User: The target is the ERV/ALR sulfhydryl oxidase domain of Erv1, a mitochondrial FAD-linked enzyme from Schizosaccharomyces pombe.

Target sequence: RLPDVAELGRSTWTFLHAMAANFPKNPTPTQQNDMSSFLYNFSKFYPCWSCAEDLRIWMAKYGNSPRVDSRESLCEWICEAHNDVNERLGKPLFNCQVWSKKA

Starting minibinder, 65 residues long: MFSKSDQRLLQKAFEKALENGMDEDNATHLAFLVLAKVKDQDGEVSEEEKERIIEEGISAFLESN

Folding the sequences together gives this model.
């Protein structure tokens, strides 16, 4: 049986969060450019059309371009992108800065 | 690449999040955020500090919802 749209979405966010956790702490400029390009291209071709279009709209808003200068920035950005989708779906939102205050 | 130690941390964070009422999607999200935070620490992170990071993440989620 094929996964439904919701199951595909859950797996997609799992991948994105896992990818961000594995991103270098201090990425090179090439790694930064590659990750940014990947995220834009991913948003264009992702097969969950309703989630992907909302993501593209959010990414196009000022201040929402992918933040790829560090693992921390990318993880926070993925968290914010996920919250935007979840907010539209009426789902609980995550505190994307939960550990930032300990600095 | 996720080590065996990373996988154990992911599983622990996931299970604790579920025990506290988070759904599987958010529990998974928390687990990877915890892993990212642990990986950002310099040096080896004690099991006690890992547990503290997990608990802080769960508490923040529950307080927001």
């Amino acid at each position: 049986r094929l996964p439904d749209v919701a199951e595909l979405g859950r797996s997609t966010w799992t991948f994105l969060h896992a990818m961000a956790a594995n991103f270098p702490k201090n990425p090179t400029p090439t790694q930064q450019n590659d990750m940014s390009s990947f995220l834009y291209n991913f948003s264009k071709f992702y097969p969950c059309w309703s989630c992907a279009e909302d993501l593209r709209i959010w990414m196009a808003k000022y201040g929402n371009s992918p933040r790829v200068d560090s693992r921390e920035s990318l993880c926070e950005w993925i968290c914010e992108a996920h919250n935007d989708v979840n907010e539209r779906l009426g789902k609980p939102l995550f505190n994307c800065q939960v550990w930032s205050k300990k600095a | 690449m996720f080590s065996k130690s990373d996988q154990r941390l992911l599983q622990k964070a996931f299970e604790k999040a579920l025990e506290n009422g988070m759904d599987e999607d958010n529990a998974t999200h928390l687990a990877f955020l915890v892993l990212a935070k642990v990986k950002d620490q310099d040096g080896e992170v004690s099991e006690e500090e890992k547990e503290r990071i997990i608990e802080e993440g769960i508490s923040a989620f529950l307080e927001s919802n």

What is the site like?

Advisor: It combines a helical surface, including target residues R10, H17, A18, R71 and H82, with a loop that presents P92, F94 and W99. The binder lays helix 2 across both, while its helix 3 meets the loop. All structures and shifts in binding here come from computational modelling, not from measurement.

User: As a first step, is K12L+N26E an improvement or a regression in binding?

Advisor: A slight predicted improvement, so it becomes the reference, the design that further changes build on. In helix 2, N26 only grazes target P92 and F94, whereas E26 rests against F94. Binder E56 also gains a hydrogen bond to target W99. Position 12, in helix 1, has no lasting target contact either way, but neither change can take sole credit.

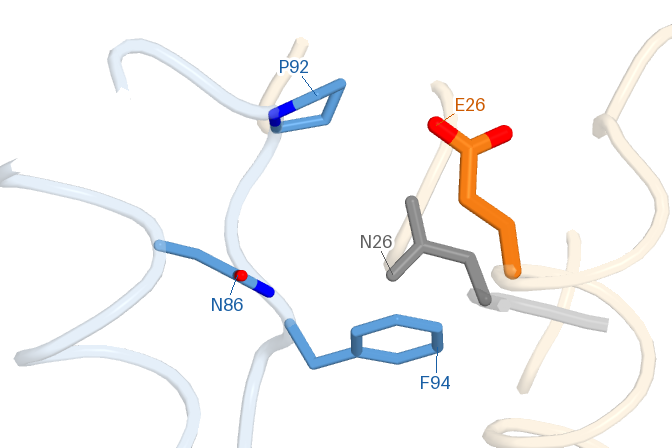
N26E beside target N86, P92 and F94, with the old side chain gray, the new one orange and target residues blue. Only one of the repeated predictions is pictured each time, with dashes for its possible hydrogen bonds; the description keeps to bonds found in a majority of the models.

User: Which way does binding move with M22F+A36S+K37Y?

Advisor: Neither way in the predictions, so the reference stays. Loop residue 22 still meets target F94. In helix 2, Y37 lies against target W99 as lysine does, and S36 keeps target C75 but loses A21. Elsewhere, binder D25 trades its salt bridge with target R10 for a hydrogen bond to H82, among other shifts that may cancel out.

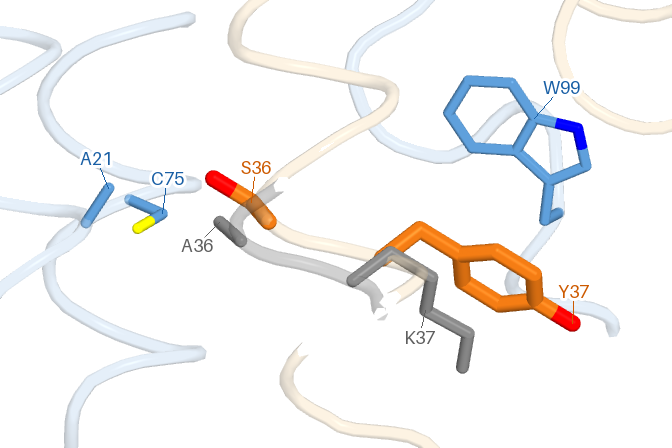
A36S+K37Y with target A21, C75 and W99.

User: Is the L33Q variant a weaker or stronger partner?

Advisor: Stronger, the model suggests, and it becomes the reference. Leucine, midway along helix 2, sits against target C79, F94 and W99. Glutamine keeps only W99 of these, but hydrogen-bonds to the backbone of target N95. Satisfying a polar backbone group amid nonpolar side chains plausibly outweighs the losses, which include binder H29's hydrogen bonds to target H17 and H82.

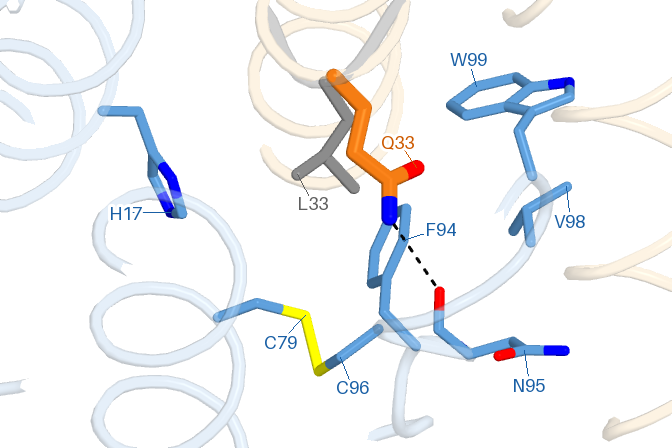
L33Q among target C79, F94, N95 and W99.

User: Does E26F+E56W improve on the reference or fall behind it?

Advisor: It is predicted to fall behind and is dropped. F26 spreads over target P92, L93 and F94. In helix 3, W56 touches target W99 and K101, exchanging glutamate's hydrogen bond to W99 for one to the V98 backbone. However, binder M22 and L30 lose target F94, and binder Q33 loses W99, so the large rings may displace existing packing.

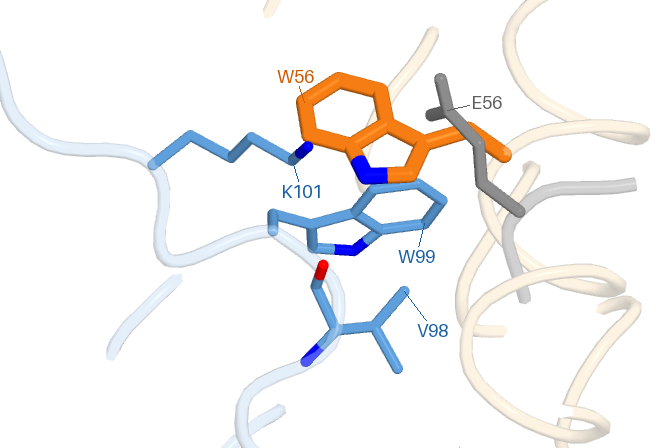
E56W with target V98, W99 and K101.

User: In which direction does D25E+E26D take binding?

Advisor: No shift is predicted, and the reference holds. In helix 2, the longer E25 still touches target R10, but moves its salt bridge to K91 and adds a hydrogen bond to H82. Its shortened neighbour, D26, stays against target F94.

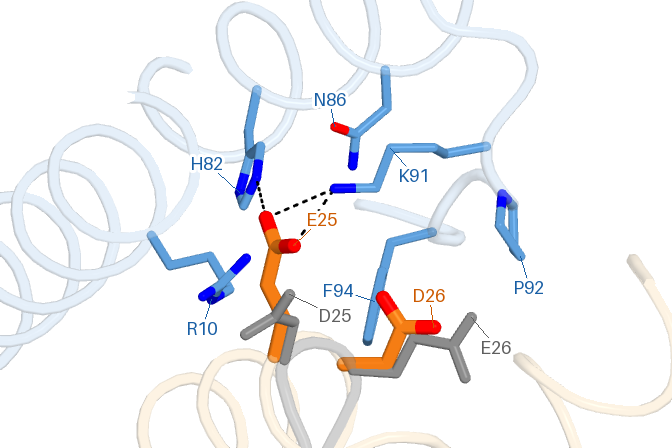
D25E+E26D with target R10, H82, K91 and F94.

User: Does D25E alone make a weaker or stronger partner?

Advisor: Apparently neither, as modelled, so it is not kept. E25 again reaches target H82 and K91 at the cost of the R10 salt bridge. Swapping one positive partner for another may be a roughly even trade.

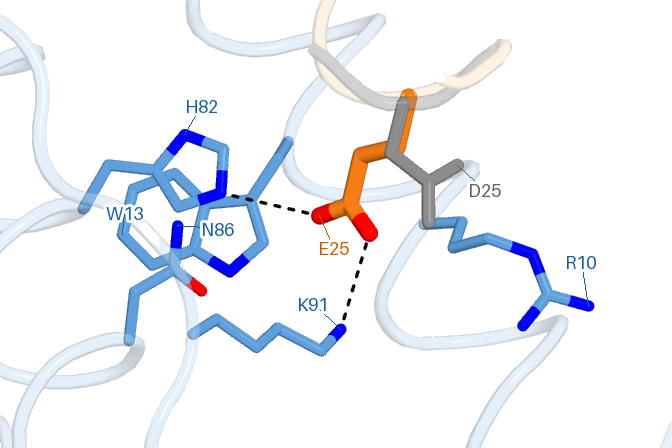
D25E near target R10, H82 and K91.

User: Is S5E+K37Y a gain or a setback?

Advisor: Neither: its computed binding is on par, leaving the reference in place. Position 5, in helix 1, has no steady hold on the target with either side chain. Tyrosine at 37 meets target W99, but lysine's long hydrocarbon stem may already serve that ring about as well.

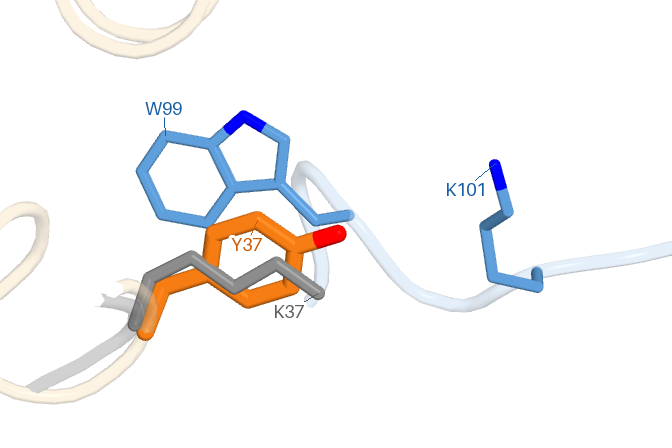
K37Y beside target W99 and K101.

User: Does binding go up or down with A60I+F61Y?

Advisor: Sharply down in the predictions, so both helix 3 changes are discarded. The bulkier I60 touches target N95 as well as V98, while Y61 keeps target F94 but loses P92. Binder Q33 loses its hydrogen bond to target N95, and binder L30 and N65 lose target F94 and P92, respectively. Added bulk may spoil a close fit against the loop, though this step cannot separate the two changes.

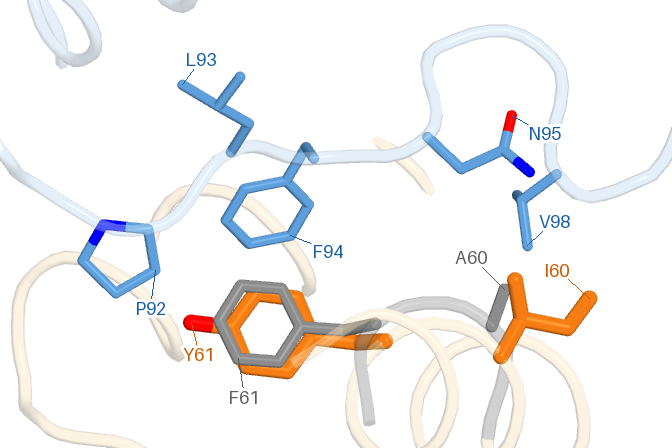
A60I+F61Y with target P92, F94, N95 and V98.

User: Is E26D by itself a weaker or stronger partner?

Advisor: Weaker, according to the model, and it is set aside. Both acids touch target F94, so the contacts offer little explanation. Binder K39 comes near the similarly charged target R71, but that also happens in steps with no predicted loss. Since D25E+E26D is on par, the cost of shortening residue 26 seems to depend on its neighbour.

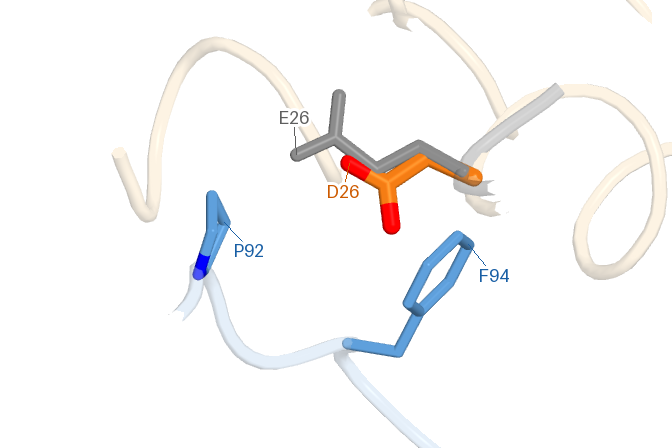
E26D next to target P92 and F94.

User: Is L9V+D25E+K37Y an improvement or a regression?

Advisor: A slight improvement in predicted binding, and all three enter the reference. E25 again exchanges the salt bridge with target R10 for links to K91 and H82, and Y37 takes lysine's place against target W99. Position 9, in helix 1, makes no persistent target contact before or after. D25E and K37Y bring no gain in earlier steps, so V9 or the combination may matter, but the contacts do not show how.

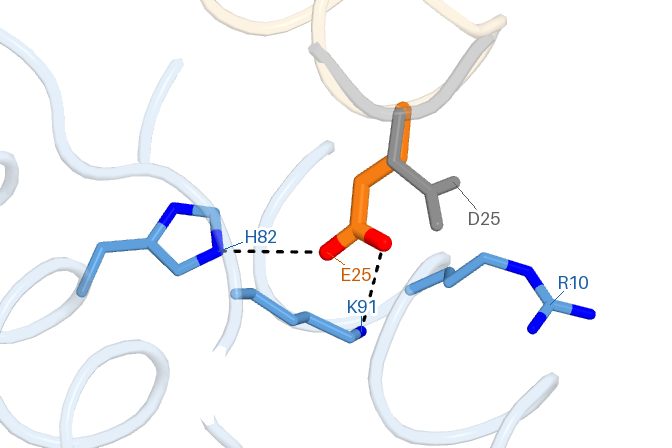
D25E with target R10, H82 and K91.

User: Which way does Q33L+Y37F+E56D shift binding?

Advisor: Downward, as computed, so the reference stands. L33 regains target C79 and F94 but cannot hydrogen-bond through its side chain to N95. F37 still lies against target W99, while the shorter D56 loses the hydrogen bond to that residue and only skims the loop. The loss fits the earlier preference for Q33, although the other changes may contribute.

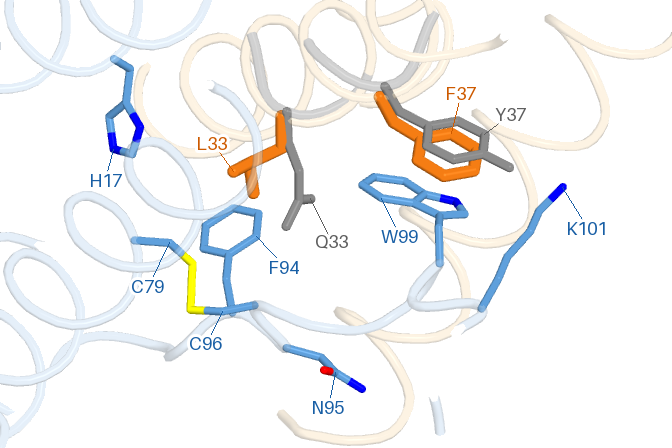
Q33L+Y37F among target C79, F94, N95 and W99.

User: Does M1S+F2M+F32Q give a weaker or stronger partner?

Advisor: A weaker one is expected, and it is not carried forward. At the binder's N-terminus, M1 makes a backbone hydrogen bond to target N22, and F2 covers target A18, A21 and N22. Neither replacement stays in contact. In helix 2, Q32 still meets target H17 and A18. Removing both aromatic rings probably leaves this helix less well covered, but no change is isolated.

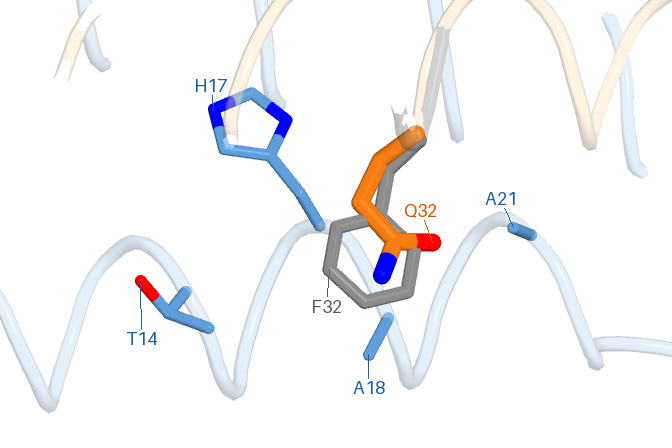
F32Q with target T14, H17, A18 and A21.

User: Is the reversal E25D better or worse than the reference?

Advisor: Neither; it is modelled as on par, and E25 stays. Aspartate recovers the salt bridge with target R10 and gives up H82 and K91, again suggesting that either acid suits this basic patch.

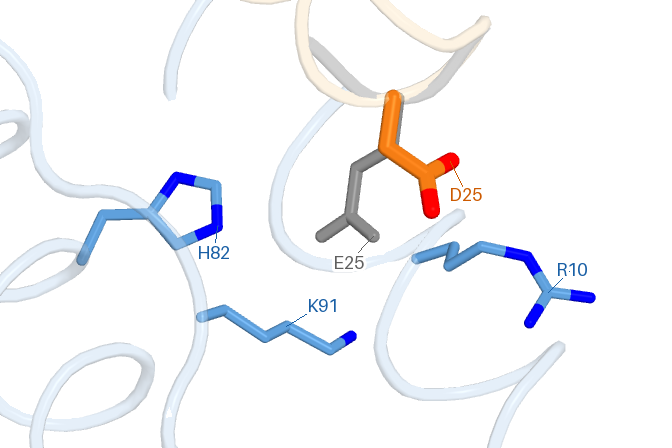
E25D near target R10, H82 and K91.

User: What direction does binding take with H29Q?

Advisor: It stays level in the predictions, so H29 is retained. In helix 2, glutamine keeps target H17 and F94, loses C79 and gains a hydrogen bond to H82. Meanwhile, binder Q33 loses its bond to target N95, and binder I53 gains a backbone hydrogen bond to target W99. These gains and losses may balance.

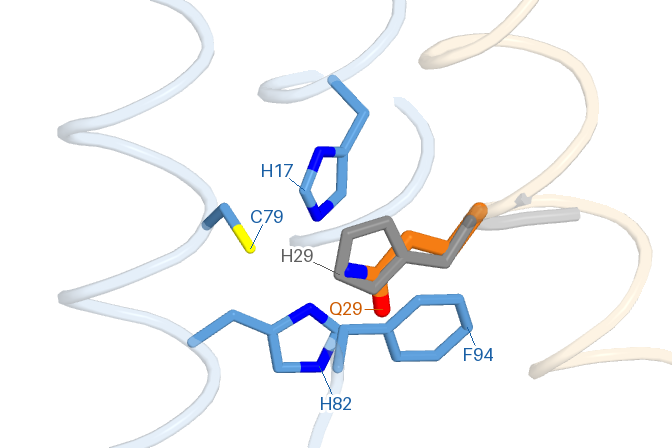
H29Q among target H17, C79, H82 and F94.

User: Which design comes out best overall?

Advisor: The one carrying L9V+K12L+D25E+N26E+L33Q+K37Y. It is predicted to bind far better than the start, with a confidently modelled interface.

Its sequence: MFSKSDQRVLQLAFEKALENGMDEEEATHLAFQVLAYVKDQDGEVSEEEKERIIEEGISAFLESN

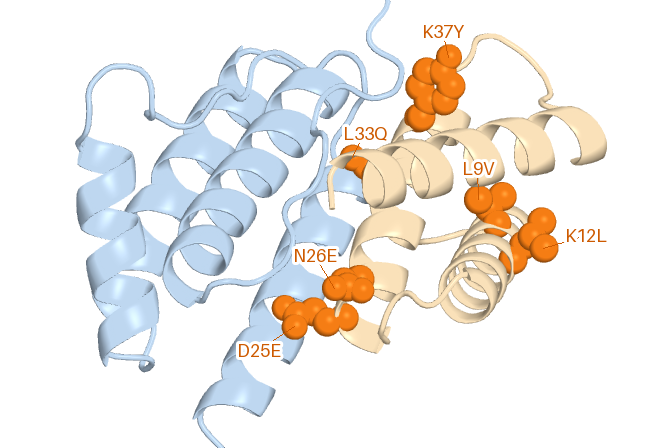
The whole final complex, with the target pale blue, the binder pale orange and side chains that differ from the start as orange spheres.

User: What does this target want from a binder?

Advisor: The predictions favor snug packing around target F94 and W99, supported by hydrogen bonds. The clearest case is glutamine at binder position 33, which reaches the target's N95 backbone. Binder M22, E26, L30 and F61 surround F94, while binder V34, Y37 and I53 meet W99, and E56 is long enough to hydrogen-bond to it.

On the helical surface, the favored design keeps aromatic F2 and F32 over target A18, and acidic D40 and D42 paired with target R71 and K25. Binder position 25 accepts either acid, 29 histidine or glutamine, and 37 apparently lysine or tyrosine.

The predictions argue most strongly against enlarging binder A60 and F61 together. They also disfavor placing large rings at both 26 and 56, shortening E26 beside D25, and replacing M1, F2 and F32 as a group. Near the target loop, new contacts seem worthwhile only if they repay what they displace.